# Designing a minibinder against a Pseudonocardiaceae DNA helicase

The target was a DNA helicase from Pseudonocardiaceae, possibly a single domain of it.

Target sequence: MSDVVGRLPVPLGQSALIVFQNRDLKRCTALLREANVPFLPLDKYTGELDDKLKIGTVYRAKGLDFQAVLVVRFAAADAGGEAAVQELRELRERQELVAATRARDFLWWGDVESL

Starting binder sequence: SIPLFLETLFMSAKEKIKFYKKNFKVIEEDKGDYILYYLYDKNGNYIGYYIEYKNAKREVQHLHVKDYRLN

This is the structural model for those sequences.
Amino acid sequence: MSDVVGRLPVPLGQSALIVFQNRDLKRCTALLREANVPFLPLDKYTGELDDKLKIGTVYRAKGLDFQAVLVVRFAAADAGGEAAVQELRELRERQELVAATRARDFLWWGDVESL
Amino acid sequence: SIPLFLETLFMSAKEKIKFYKKNFKVIEEDKGDYILYYLYDKNGNYIGYYIEYKNAKREVQHLHVKDYRLN
């Protein structure tokens, strides 16, 4: 039993899961199916309200905004927590990630390291 | 089972910290405007870290973890 949907602090339909690469999109899509999380690919998103998690790449998410954005990166090297904070600050100063994802209330930023 | 990162992805910061403390050994380092939570499994193996940002105009959560599954 995996009730991951009921834990999101904002509605699923106002949330987006964003990845940087298409191979990671395929991986996340498979995991969302395994976890029974309803989703809609961003390339099929028309702006209509629904109860589905939007999922796509940073490039497909450009110019859109969501109440919550969940960014997932795979195979990221562990540079340590202090370095990770600095990386996020630099991205925000350049406004590249913030402009691309436009998270209004909630931003989850995650790196998953392959074993 | 599903990977740890996905299992916890949709939890609030408060729920995540509670979950990590229940399942892992957690070492906290309060840096003022953020808190680092280092995660170790029951055998002492390093799993990753979680960062809680305290100065948020919005809630920001930051995680780096190995591709780990609870069993």
């Amino acid at each position: 039993m995996s009730d991951v949907v009921g834990r999101l602090p904002v509605p699923l339909g106002q949330s987006a899961l964003i990845v940087f690469q298409n191979r990671d999109l395929k991986r996340c899509t498979a995991l969302l199916r395994e976890a029974n999380v309803p989703f809609l690919p961003l390339d099929k998103y028309t702006g209509e309200l629904d109860d589905k998690l939007k999922i796509g790449t940073v490039y497909r998410a450009k110019g859109l905004d969501f109440q919550a954005v969940l960014v997932v990166r795979f195979a990221a090297a562990d540079a340590g927590g202090e370095a990770a904070v600095q990386e996020l600050r630099e991205l925000r100063e350049r406004q590249e990630l913030v402009a691309a994802t436009r998270a209004r209330d909630f931003l989850w930023w995650g790196d998953v390291e392959s074993l | 089972s599903i990977p740890l990162f996905l299992e916890t992805l949709f939890m609030s910061a408060k729920e995540k910290i509670k979950f990590y403390k229940k399942n892992f050994k957690v070492i906290e380092e309060d840096k003022g405007d953020y808190i680092l939570y280092y995660l170790y499994d029951k055998n002492g193996n390093y799993i990753g870290y979680y960062i809680e940002y305290k100065n948020a105009k919005r809630e920001v959560q930051h995680l780096h973890v190995k591709d780990y599954r609870l069993n």

All structures and effects described here were computed, and none was confirmed by experiment.

## The strands and the first helix

The first candidate changed binder residue 64, H64N, and underperformed the starting design in silico by a wide margin. In the binder's fourth strand, H64 had rested against target D78, D111 and E113 and hydrogen-bonded to E113. With asparagine, the binder could not be placed reliably. The shorter amide probably could not replace the ring at this acidic patch, so the starting design remained the parent.

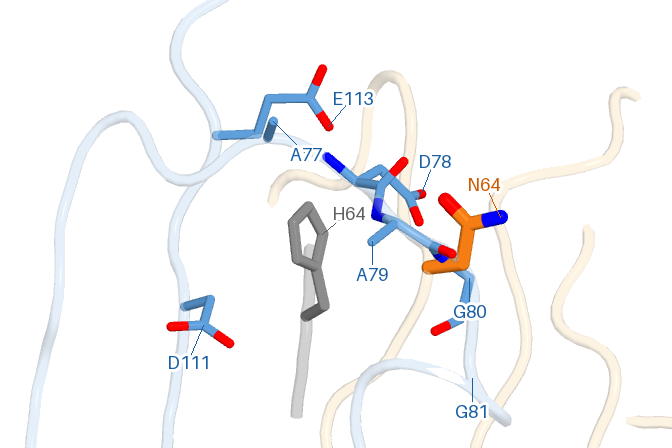
H64N, laid onto the parent's pose near target D78, D111 and E113, with the old side chain gray, the new one orange and target residues blue. Dashes in these pictures mark polar contacts in a single prediction; only those that persist from model to model count as bonds in the text.

With E7K, Y46F and L63M together, predicted affinity fell. Binder E7 had only grazed the target, and lysine found no steady partner. Phenylalanine lacked the hydroxyl of Y46 and lost its hydrogen bond to target D78. M63 kept the backbone bonds to target W109 and D111 but not leucine's packing against W108. The pose also shifted, leaving the blame uncertain, and the set was discarded.

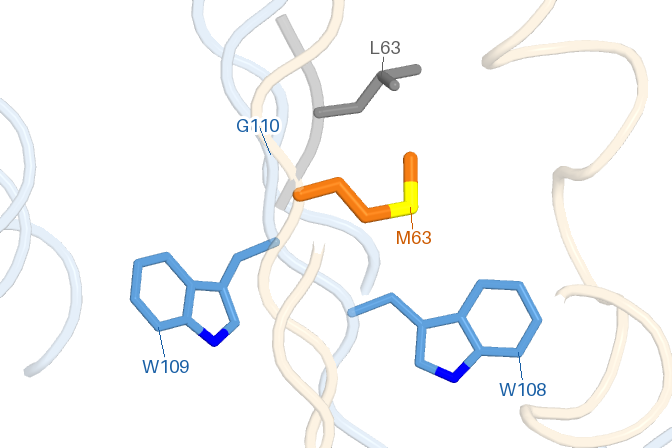
L63M beside target W108, W109 and G110.

The combination of Y49N, E59V and Q61W underperformed severely in silico and was dropped. Binder Y49 had covered target G80, G81 and A84, while E59 and Q61 had paired with the target's backbone and lain against F106. No dependable pose emerged. Lost aromatic packing or crowding by tryptophan could have contributed, but neither was tested alone.

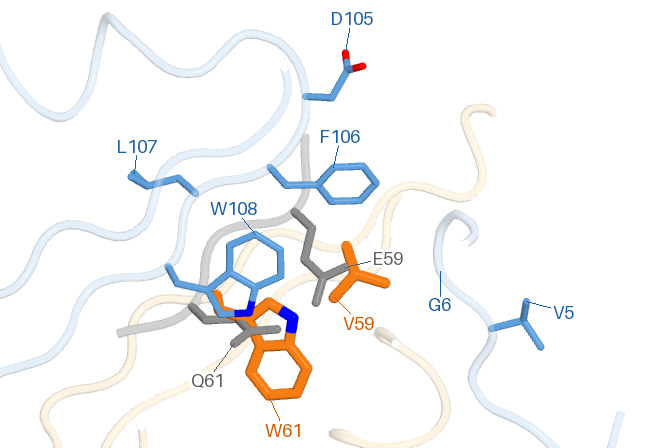
Q61W and E59V near target D105, F106, L107 and W108.

F5W, in the binder's first helix, raised predicted affinity. Phenylalanine had touched target L31, F74 and V112. Tryptophan kept the last two and reached V72 and W108, suggesting that its larger ring filled this hydrophobic pocket better. This candidate became the parent.

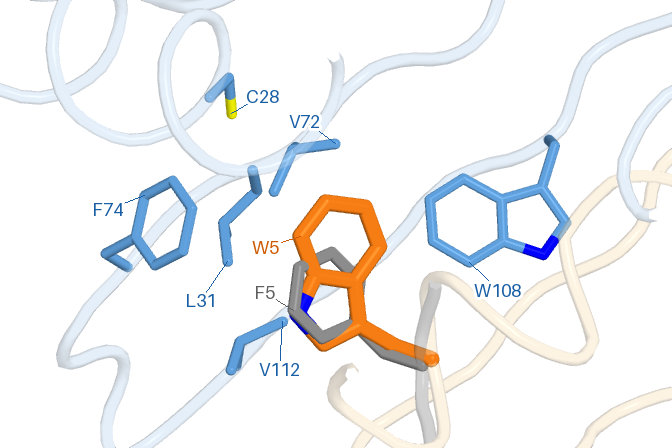
F5W among target L31, V72, F74, W108 and V112.

## The loops flanking the interface

Predicted affinity fell with D67G, which was not kept. Just beyond the binder's fourth strand, D67 had formed a salt bridge with target R27, packed against V112 and made a backbone hydrogen bond with E113. Glycine only brushed the surface. Removing the side chain and freeing the backbone probably loosened this end of the pairing.

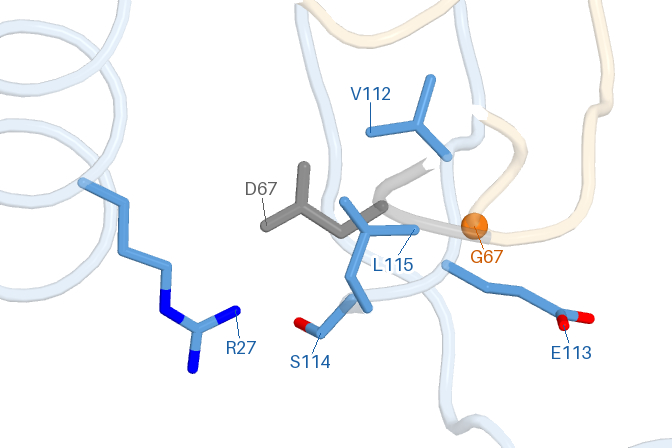
D67G near target R27, V112 and E113.

A candidate carrying F10L, M11Q and D67E underperformed the parent in silico. Binder L10 still met target L8 and L70 but lost the contact phenylalanine had made with L12. Q11 made only glancing contacts where methionine had held none steadily, and E67 preserved the bridge to target R27. The smaller side chain at position 10 was a plausible but unproven cause, and the parent stood.

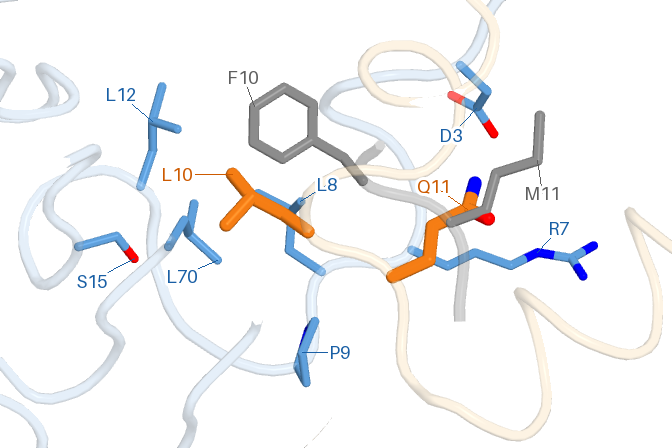
F10L and M11Q near target R7, L8, L12 and L70.

P3V lowered predicted affinity and was set aside. Binder P3 had sat against target L31, whereas valine made no lasting contact. Proline's rigid ring may have held the segment before the first helix against this hydrophobic surface.

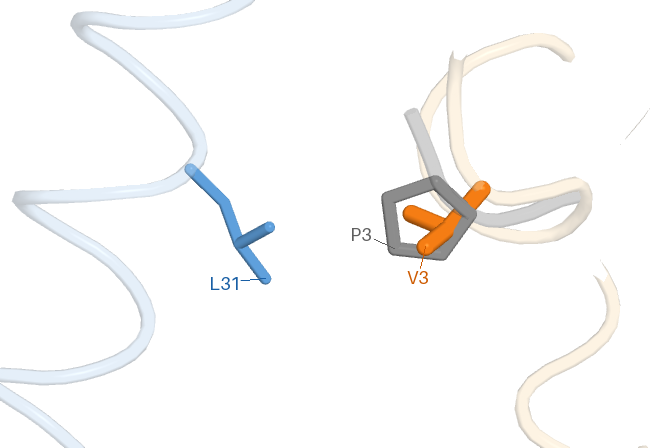
P3V beside target L31.

## The fourth strand and its partners

V60T outperformed the parent in silico and replaced it. Binder V60 had lightly touched target L88, R92 and L107, and threonine settled against L107. Threonine keeps valine's branched, strand-favoring shape while adding a hydroxyl, which might suit a partly exposed site. However, no new hydrogen bond to the target appeared, and the contacts did not clearly explain the gain.

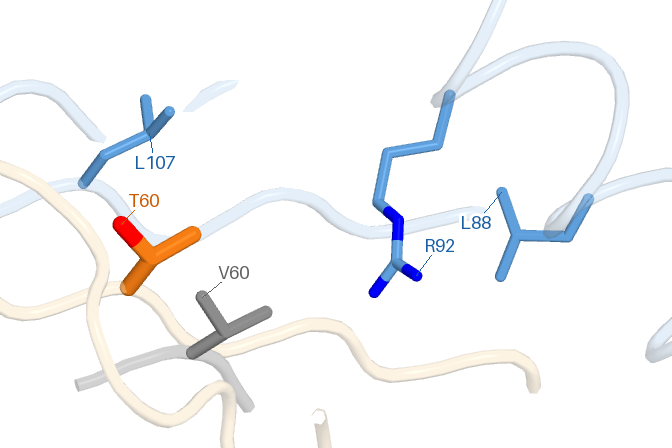
V60T near target L88, R92 and L107.

When W5F, E52R and T60V were combined, predicted affinity fell sharply. Binder F5 touched target L31 but lost tryptophan's contact with C28, and position 52 stayed off the target with either charge. V60 met target L107 as threonine had, so that contact alone did not distinguish them. The result was consistent with undoing both earlier gains, although E52R might have contributed. The parent was retained.

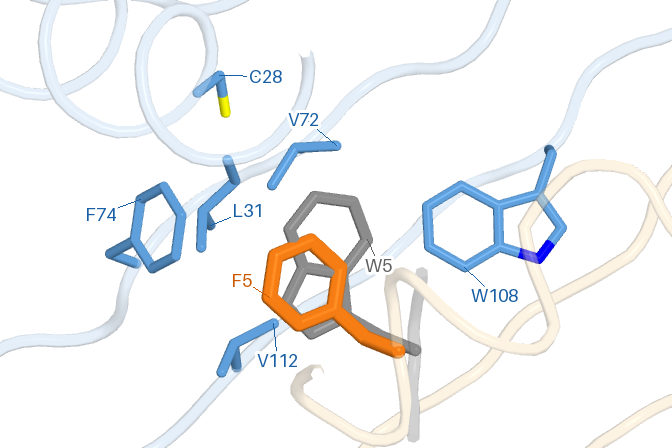
W5F among target C28, L31, V72, F74 and V112.

Y38E, R58N and L63M together underperformed badly in silico and were rejected. Binder R58 had hydrogen-bonded to the backbone of target A103 and lain along D105 and L107, but asparagine made no steady contact. M63 touched target V112, having lost W108 and the backbone pairing. E38, replacing a marginally involved tyrosine, bridged to target R7. That bridge belonged to a different pose and evidently did not compensate for the losses.

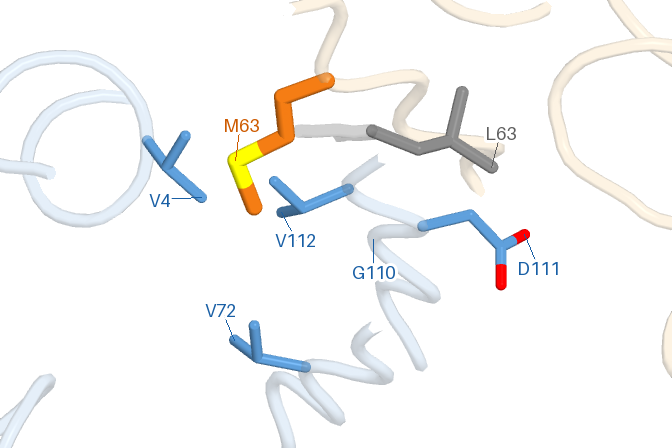
L63M near target G110, D111 and V112, with the old binder laid onto the new pose.

Predicted affinity fell steeply for F10L, K66R and R69E, leaving the parent in place. Binder L10 retained target V4 and L8 but lost L12, V37 and L70. R66 turned a faint contact with target E113 into a salt bridge, while E69 lost arginine's slight touch on L31. Both candidates containing F10L had now covered less of this hydrophobic patch, suggesting a preference for the aromatic ring, though neither isolated it.

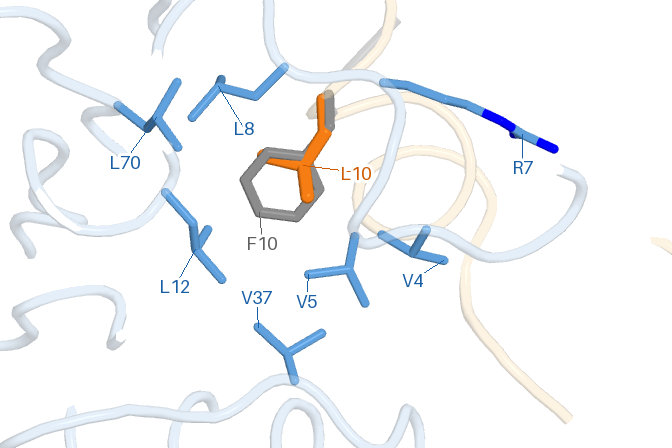
F10L among target V4, L8, L12, V37 and L70.

The next candidate, with L6Q, K66H and D67N, fell far below the parent in predicted affinity and was abandoned. Binder L6 had packed against target L31, K66 had skimmed E113, and D67 had held V112 and the E113 backbone. The new pose was too uncertain to interpret. A polar residue facing L31 or the lost charge at position 67 might have mattered.

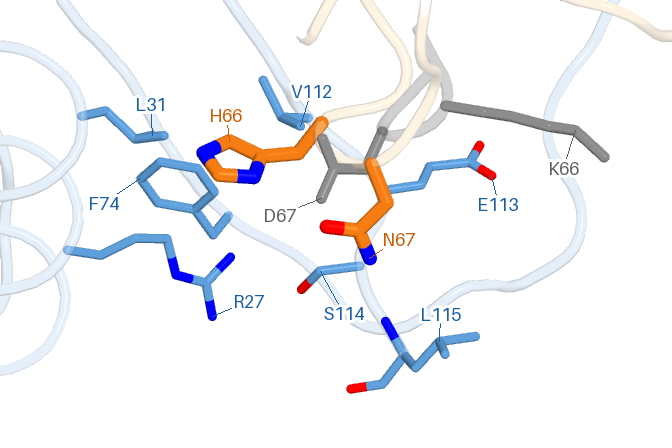
K66H and D67N, laid onto the parent's pose near target R27, V112 and E113.

## The helices and the binder's tail

K16Y, Y53N and K66T also brought a large fall in predicted affinity and were not carried forward. Binder K16 had lain at the fringe of target F106 and W108, Y53 against R92, and K66 loosely beside E113. With no trustworthy pose for the candidate, these modest contacts could not identify the cause.

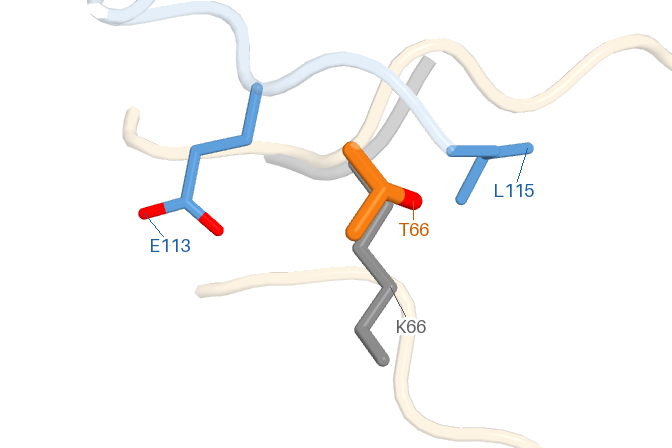
K66T near target E113 and L115.

With L9A, K16A and Y20F, predicted affinity rose, and the candidate became the parent. Binder A9 kept leucine's contact with target W108 but gave up L70. A16 lost lysine's faint contacts, and position 20 remained away from the target. Meanwhile, binder F10 gained target L53, Y68 gained L115, and R69 formed a salt bridge with E34. Smaller side chains may have let the binder settle differently, but no single change could be credited.

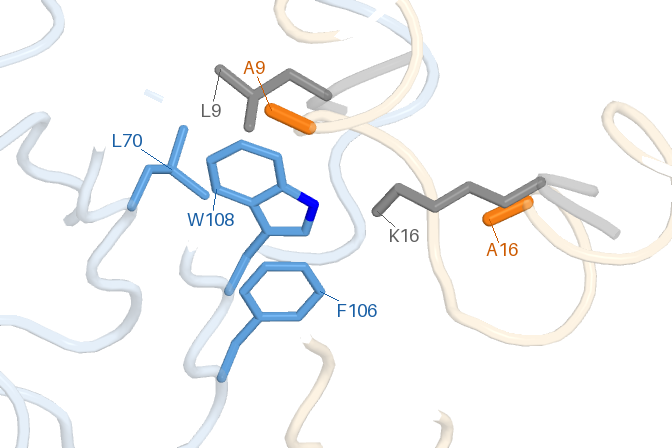
L9A and K16A near target L70, F106 and W108.

L6H underperformed in silico and was discarded. Histidine still touched target L31, as leucine had, but binder H62 exchanged its hydrogen bond to the target W109 backbone for one to D111, and R69 lost its bridge. A polar ring probably suited this hydrophobic spot less well, in keeping with the candidate containing L6Q.

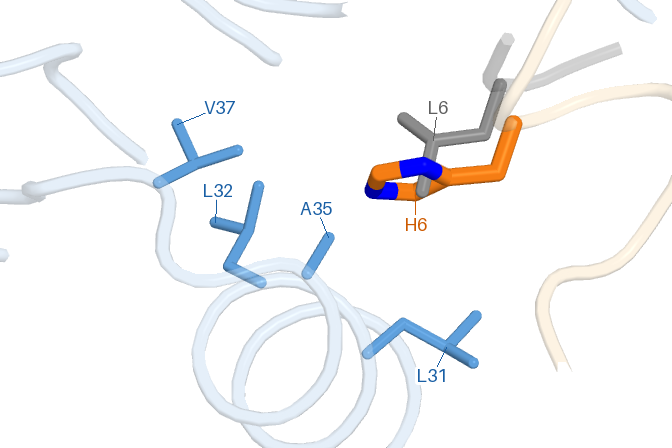
L6H near target L31, L32, A35 and V37.

R69K left predicted affinity essentially unchanged, and the parent was kept. Binder R69 had bridged to target E34, while lysine made no steady contact. This peripheral salt bridge therefore seemed to contribute little.

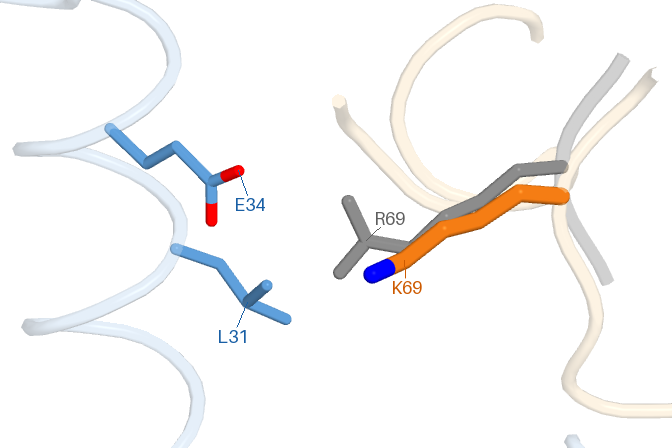
R69K near target L31 and E34.

## The interface as a whole

The best design carried F5W, L9A, K16A, Y20F and V60T. It far outperformed the starting design in silico, and its interface was predicted with confidence.

Final binder sequence: SIPLWLETAFMSAKEAIKFFKKNFKVIEEDKGDYILYYLYDKNGNYIGYYIEYKNAKRETQHLHVKDYRLN

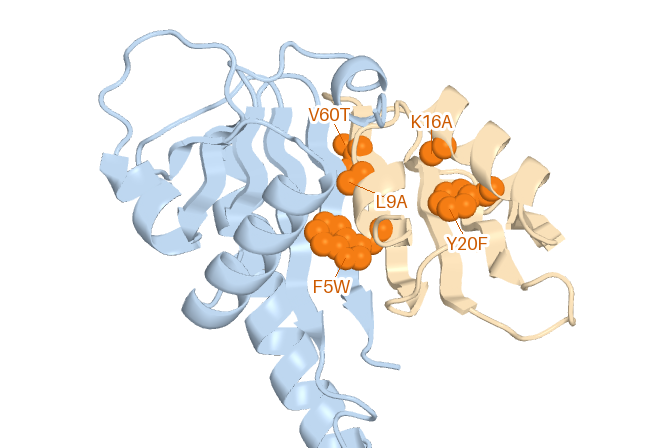
The final complex, with the target pale blue, the binder pale orange and side chains that differ from the start shown as orange spheres.

The predictions favored a binder that paired the backbone of residues 59 to 67 with target D105 to E113. Along this stretch they favored a small, branched threonine at position 60, histidine at 64 facing target D111 and E113, and aspartate over glycine at 67. Evidence from combined changes also supported arginine at 58 reaching the target A103 backbone and leucine at 63 against target W108.

Beside the strand, they favored hydrophobic packing: tryptophan at binder position 5 in the pocket around target V72, F74 and V112, proline at 3 and leucine at 6 against target L31, and probably phenylalanine at 10 over target L8 and L70. Alanine was accommodated at binder positions 9 and 16. The predictions argued against shrinking the aromatic anchors, placing polar groups at position 6, disturbing the strand pairing, or relying on peripheral salt bridges to make up for lost packing.